The target is a reactive intermediate/imine deaminase from Bradymonadaceae.

Target sequence: MDSKVIVDTDKAPKALGPYSQAVGYGGLLFCSGQIPIDPETNEVIQGGVEAQTARVMANLAAVLDARGLDFTHALRTTIYLKNMTDYAKVNEMYGRFFDRNPPARVAVEVSRLPKDVLVEIDMIAAVPEPAPAPEPEPEVAAEAAAPEAAEDVEANSAAASPEEE

Starting binder sequence: MSASMRIFLRKMQRALLKALRESGVASERYLEAAEKALEEGDAKKFRKAVGKIIKENPELREEALSFLYSMEQLAGYSSYEEFKREVLGE

In silico complex, binder last:
Amino acid sequence: MDSKVIVDTDKAPKALGPYSQAVGYGGLLFCSGQIPIDPETNEVIQGGVEAQTARVMANLAAVLDARGLDFTHALRTTIYLKNMTDYAKVNEMYGRFFDRNPPARVAVEVSRLPKDVLVEIDMIAAVPEPAPAPEPEPEVAAEAAAPEAAEDVEANSAAASPEEE
Amino acid sequence: MSASMRIFLRKMQRALLKALRESGVASERYLEAAEKALEEGDAKKFRKAVGKIIKENPELREEALSFLYSMEQLAGYSSYEEFKREVLGE
């Protein structure tokens, strides 16, 4: 039985439907698309597509931050545009939040977005494994377990057959 | 606030400052004050400088306040109207 990790933070818009803000599984975090909604009022913010894009990025940042992540963990985004003519403005604002190695991306124009907003962005992010607990120092007995170093035949054996998979 | 969120907010501040400078109407005095505040990591001074720009240029008000509010909501503002009053000194 695998277990999903559910993100539910007050710093991003509440999920007002049958979805989660994000779901973690298998070292990945699947973030729901964000629209430019104020998390406190659940209203679309005032302003044009640049302000809307900035709000979307803020909402995504809050979702990531709930898991201790940031945009350096982003692997994939999809940008949904109401109007493809906004592509340059959205791209320029979006790009400000990535330094090196930006995520994979697609951008598409759609017929309509929730609440008639101009932009929506979703994301898939990497969830690093937690740091391992500090290991105890080796015991003298463990170190004293002598290796069996009587092998000699090294070792490049032939069958570097493809063991694959 | 996490270090990653501080980095994000700093990027938001730079984006807003760039947009205000590109508008062509913001006073250079307050743009320089905002830039200096950003270099010093002083969010309160940054907000104050942006507030002055907004007061001098009402046409920027709605967009700039919305942008700034998006950054500062984590500082405890529960409403856009409360934030607007504080930034503008009204």
């Amino acid at each position: 039985m695998d277990s999903k990790v559910i993100v539910d933070t007050d710093k991003a818009p509440k999920a007002l439907g049958p979805y989660s803000q994000a779901v973690g599984y298998g070292g990945l975090l699947f973030c729901s698309g964000q629209i430019p909604i104020d998390p406190e009022t659940n209203e679309v913010i005032q302003g044009g597509v640049e302000a809307q894009t900035a709000r979307v990025m803020a909402n995504l940042a809050a979702v990531l931050d709930a898991r201790g992540l940031d945009f350096t963990h982003a692997l994939r985004t999809t940008i949904y545009l109401k109007n493809m003519t906004d592509y340059a403005k959205v791209n320029e604002m979006y790009g400000r939040f990535f330094d090196r190695n930006p995520p994979a991306r697609v951008a598409v124009e759609v017929s309509r977005l929730p609440k008639d907003v101009l932009v929506e962005i979703d994301m898939i992010a990497a969830v690093p494994e937690p740091a391992p607990a500090p290991e105890p120092e080796p015991e003298v007995a463990a170190e004293a377990a002598a290796p069996e170093a009587a092998e000699d035949v090294e070792a490049n054996s032939a069958a570097a057959s493809p063991e694959e998979e | 606030m996490s270090a990653s969120m501080r980095i994000f907010l700093r990027k938001m501040q730079r984006a807003l400052l760039k947009a205000l400078r590109e508008s062509g109407v913001a006073s250079e005095r307050y743009l320089e004050a905002a830039e200096k505040a950003l270099e010093e990591g002083d969010a309160k001074k940054f907000r104050k400088a942006v507030g002055k720009i907004i007061k001098e240029n009402p046409e920027l008000r709605e967009e700039a306040l919305s942008f700034l509010y998006s950054m500062e909501q984590l500082a405890g503002y529960s409403s856009y109207e409360e934030f607007k009053r504080e930034v503008l000194g009204e």

All structures here are computer models, and every effect on binding is predicted from them rather than measured.

The first variant is E63V, in the binder's fourth helix. E63 hydrogen bonds to the target backbone at G48 and A51 and rests against A51, but lies near the like-charged E50. Predicted binding strength seems about level with the starting design, which remains the working design. Valine makes no lasting contact, and other contacts rearrange. Relief from charge repulsion may roughly offset the lost hydrogen bonds.

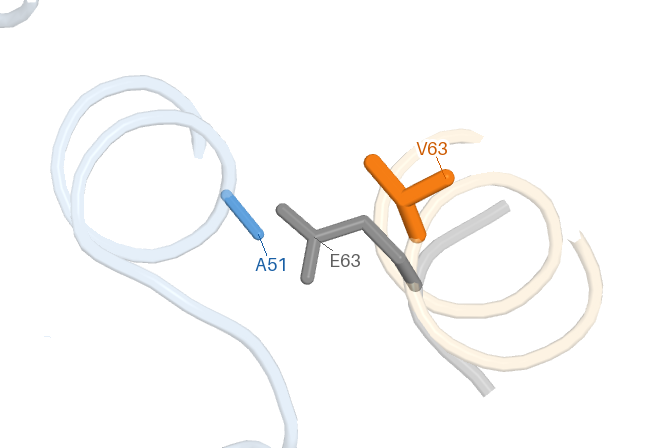
E63V near target A51, with the old binder overlaid on the new model and the old side chain gray, the new one orange and target residues blue. Only one of the repeated predictions is pictured each time, with dashes for its possible hydrogen bonds; a bond that most other predictions lack is treated as absent in the text.

Q73D alters a glutamine farther along that helix, which hydrogen bonds to target D38 and R55. With this replacement, the models suggest, the binder may well bind much less avidly. Aspartate holds neither partner. A neutral amide can serve both an acid and a base, whereas the shorter carboxylate probably falls short of R55 and is repelled by D38.

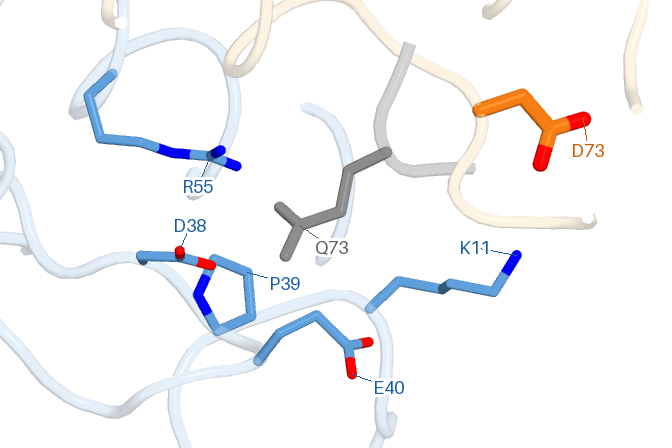
Q73D with target K11, D38, P39, E40 and R55.

In the binder's first helix, K11 lies against target F97 and forms a salt bridge with D99. K11Q is evaluated for its effect on binding, and the predicted call is unfavorable. Glutamine still touches F97 but has no charge to offer D99, which likely accounts for part of the loss.

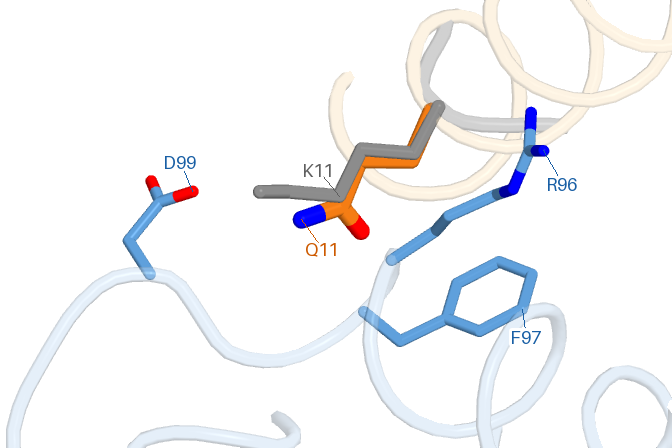
K11Q with target R96, F97 and D99.

S2L replaces a serine in the binder's N-terminal loop that hydrogen bonds to target D65. Following this change, the complex shows impaired binding in the prediction. Leucine finds no stable partner, and binder S4 also loses its hydrogen bond to target D70. A greasy side chain seems poorly suited to this acidic edge.

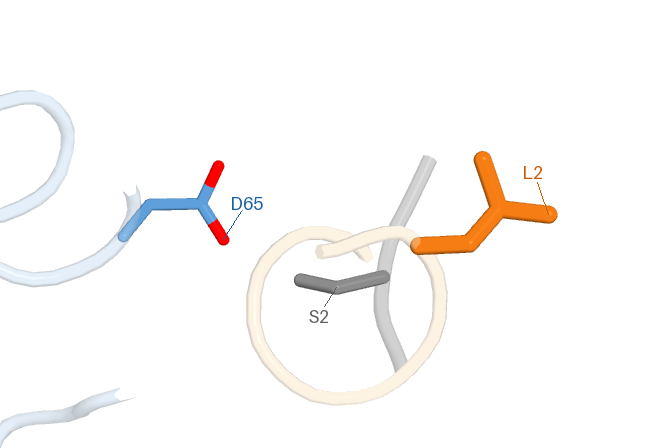
S2L beside target D65.

F8M changes a first-helix residue that nestles among target M57, A58, A61, F71 and F97. Computed binding strength seems far lower than for the working design. Methionine reaches only the phenylalanines, and binder M5 slips off target A61. The flexible chain is hydrophobic, but apparently cannot fill the pocket as a broad, flat ring does.

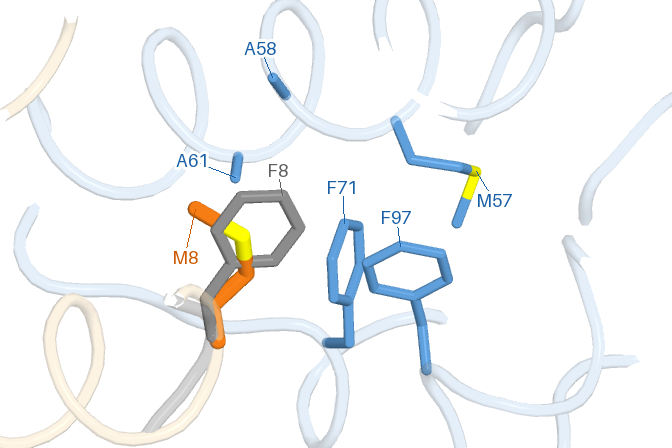
F8M among target M57, A58, A61, F71 and F97.

K11R returns to the binder lysine that touches target F97 and pairs with D99. With arginine, the binder is expected to bind less avidly. Both contacts survive, and a hydrogen bond to the backbone of target R96 is added, so the contacts do not explain the drop. Taken with K11Q, this suggests that positive charge alone does not substitute for lysine here.

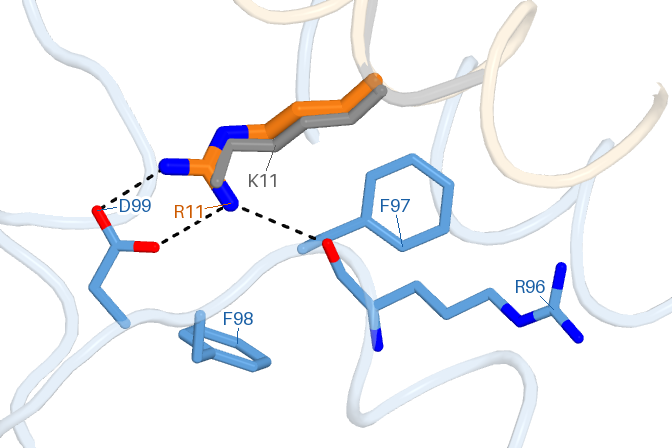
K11R with target R96, F97, F98 and D99.

Binder S66, in the fourth helix, hydrogen bonds to the backbone of target Q46. For S66H the predicted call is strongly unfavorable. Histidine keeps that bond and also touches I45, but across the interface binder M12, A15 and K18 lose their contacts with target A54, M93 and E92, respectively. The larger ring may disturb the seating of the first helix.

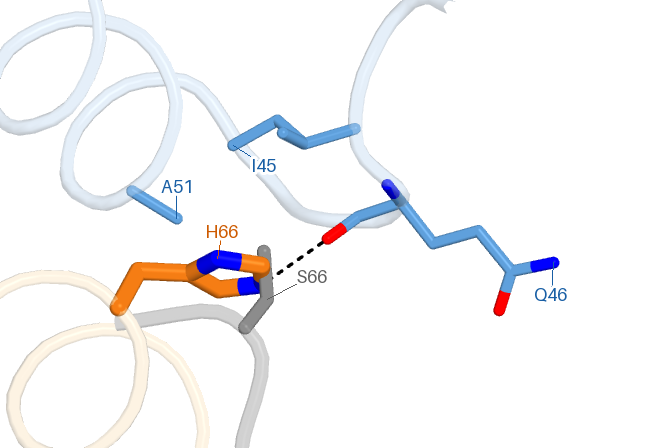
S66H with target I45, Q46 and A51.

A15E replaces a first-helix alanine that sits against target M93 and R96, with a backbone hydrogen bond to R96. Following this replacement, the complex shows severely impaired predicted binding. The model cannot place the binder reliably, so no new contacts can be read. Although R96 might seem a natural partner for glutamate, there is probably too little room for a long, charged group beside M93.

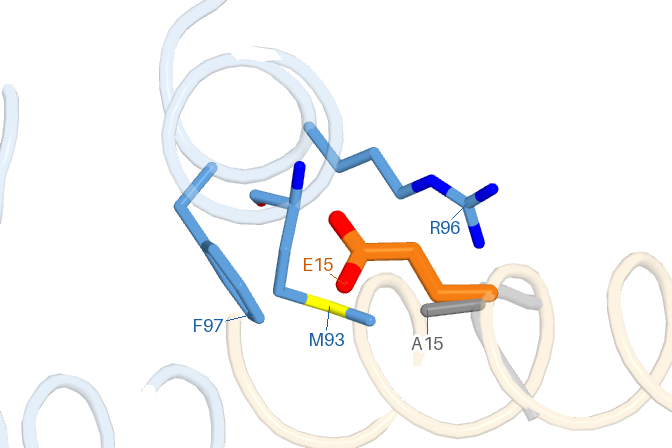
A15E overlaid on the earlier design's binding position, with target M93, R96 and F97.

M5Q, near the start of the first helix, changes a methionine that lies across target A61 and D65. Predicted binding strength seems far below that of the working design. Again no dependable binding arrangement emerges. Glutamine is similar in length, so the likely problem is its polar amide, a poor cover for the methyl group of A61.

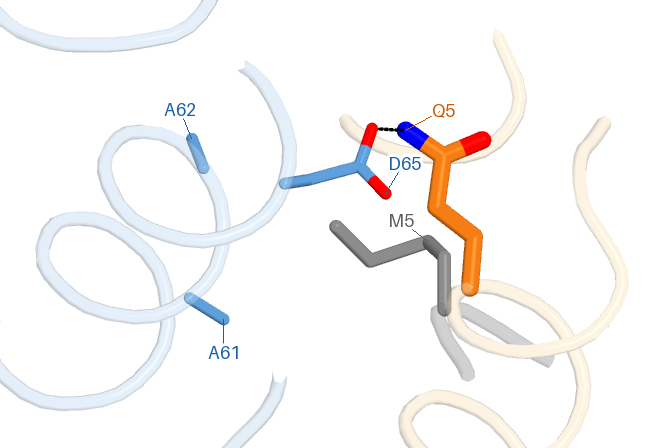
M5Q with target A61, A62 and D65.

E63D shortens the binder glutamate that bonds to the target backbone at G48 and A51, close to E50. With aspartate, the binder may well bind more avidly, according to the models, and this becomes the working design. D63 keeps the G48 hydrogen bond and no longer approaches E50. Binder M12 and L74 both gain contact with target A58, while A15 leaves M93. Valine also escaped the repulsion but gave up the hydrogen bonding, so the advantage plausibly comes from avoiding E50 while still holding the loop.

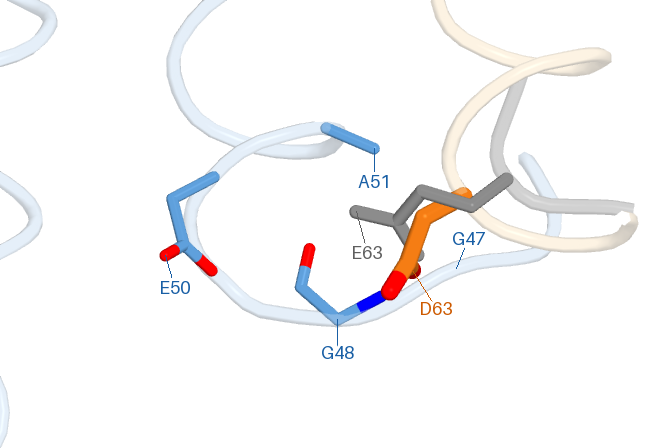
E63D with target G47, G48, E50 and A51.

On this E63D background, F8Y adds a hydroxyl to the binder ring seated among target M57, A58, A61, F71 and F97. The computed call is strongly unfavorable. Tyrosine keeps F71 and F97 and now touches D70, but loses M57, A58 and A61. The hydroxyl probably pushes the ring out of its nonpolar seat. As with methionine, holding the target's aromatics alone appears insufficient.

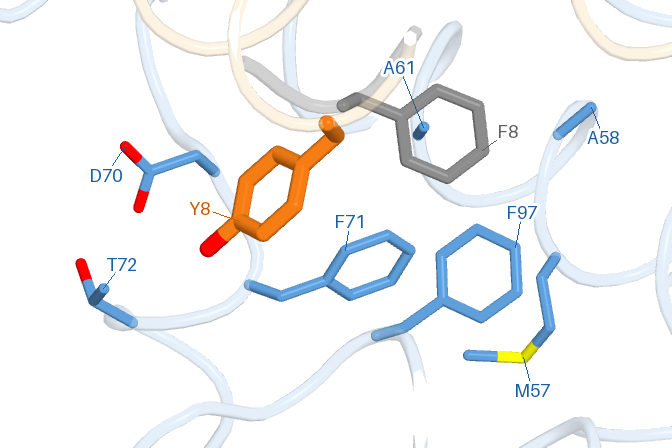
F8Y with target M57, A58, A61, D70, F71, T72 and F97.

One helical turn along, binder M12 spans target A54, A58 and F97. Following M12L, the complex shows weaker modelled binding. Leucine retains only F97, although binder A15 regains target M93. The shorter, branched side chain presumably cannot stretch to the alanines as methionine does.

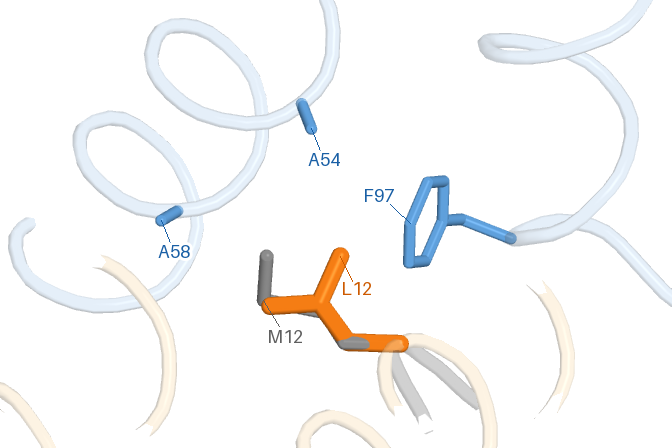
M12L with target A54, A58 and F97.

F67Q replaces a fourth-helix phenylalanine that presses against target A54 and M93. Predicted binding strength seems much lower than for the working design. The model gives no trustworthy placement of the binder. A smaller, polar side chain would leave this hydrophobic patch poorly covered, which is the likely cost.

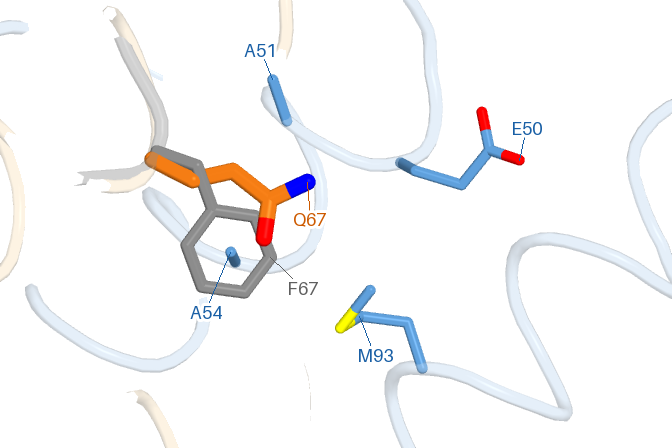
F67Q overlaid on the earlier design's binding position, with target E50, A51, A54 and M93.

Y69L removes the binder tyrosine that hydrogen bonds to target D38. With leucine, the binder is predicted to bind far less avidly. L69 makes no persistent contact, the binder shifts on the target, and its M12 comes away from A58. Tyrosine's reach and hydroxyl seem to help fix the orientation of the whole binder.

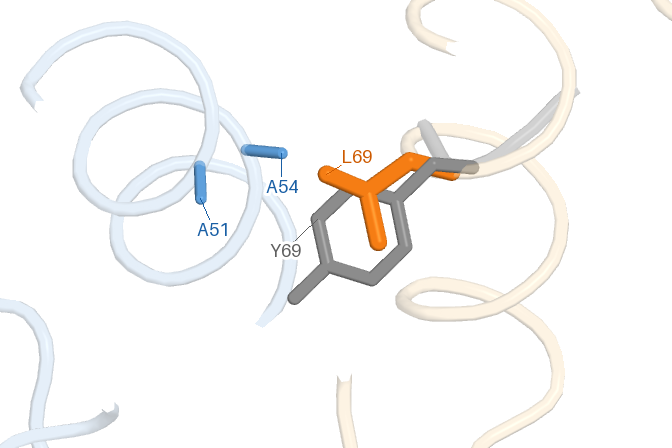
Y69L with target A51 and A54, the old binder overlaid on the new model.

S2H revisits the binder serine that hydrogen bonds to target D65. The predicted call on binding is unfavorable. Histidine preserves the bond and leans against D65, yet binder S4 loses its hydrogen bond to target D70, just as it did with leucine. Extra bulk at position 2 may unsettle this neighboring interaction, whatever the polarity.

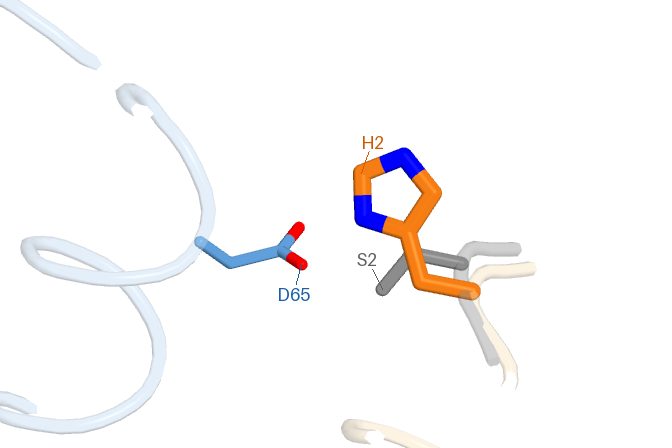
S2H beside target D65.

M5Q now comes up on the E63D background, where the binder methionine still covers target A61 and D65. Following the replacement, the complex shows greatly impaired predicted binding. This time the contacts can be read: glutamine touches D65 and hydrogen bonds to it, but abandons A61. That supports the idea that nonpolar cover of A61 is worth more than an added polar bond.

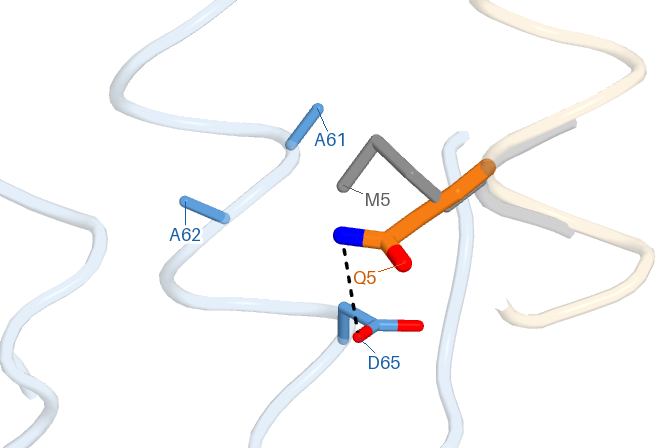
M5Q in the E63D binder, with target A61, A62 and D65.

A19F enlarges a first-helix alanine that has no regular contact with the target. Computed binding strength seems higher than for the working design, and the replacement is kept. The ring settles against target E50, while binder M12 loses its contact with A58. Phenylalanine probably extends the interface by covering the aliphatic part of the glutamate, without bringing a like charge near it.

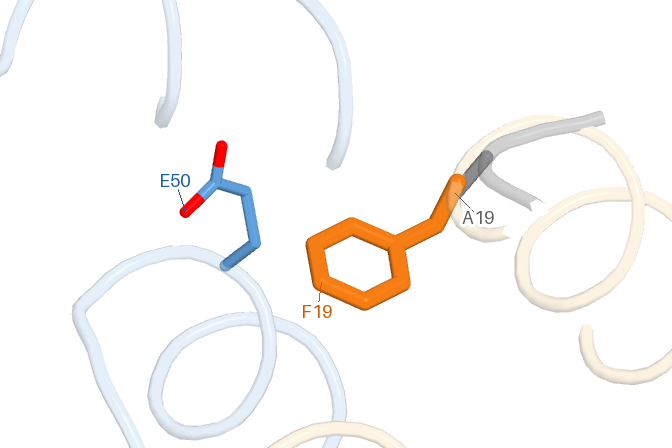
A19F beside target E50.

The best design of the run is therefore A19F/E63D, with a confidently modelled interface and predicted binding far better than at the start.

Final binder sequence: MSASMRIFLRKMQRALLKFLRESGVASERYLEAAEKALEEGDAKKFRKAVGKIIKENPELREDALSFLYSMEQLAGYSSYEEFKREVLGE

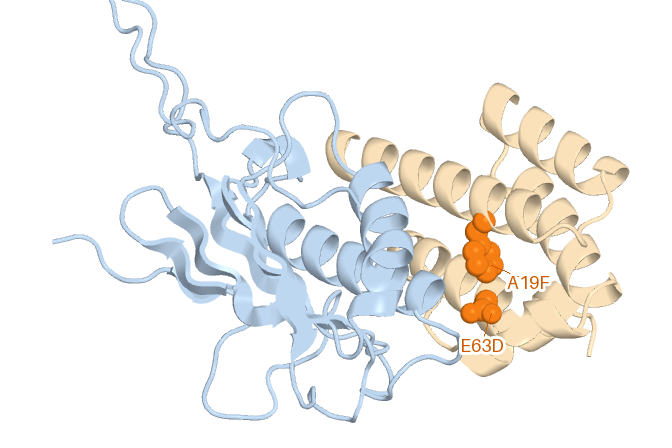
The whole final complex, with the target pale blue, the binder pale orange and the side chains of F19 and D63 as orange spheres.

For this target, the predictions favor a closely fitted hydrophobic center supplied by the binder's first and fourth helices. That means phenylalanine at position 8 for the pocket between target M57, A58, A61, F71 and F97, methionines at 5 and 12 to reach A61 and A54, and phenylalanine at 67 over A54 and M93. Alanine suits the close approach of position 15 to target R96, while position 19 has room for an aromatic ring against E50.

Around that center, the models prefer polar groups of the right length. Binder Y69 and Q73 hold target D38, with Q73 also reaching R55, and binder K11 pairs with target D99. Small side chains do best at 2 and 66, where serines bond to target D65 and the Q46 backbone, and at 63, where aspartate holds the G48 backbone while staying clear of E50. The changes to avoid are polar groups in the hydrophobic center, added bulk at 2, 15 or 66, and acids close to target D38 or E50. Even conservative replacements such as F8Y, M12L and K11R are predicted to weaken binding, so shape appears to matter here as much as chemical class.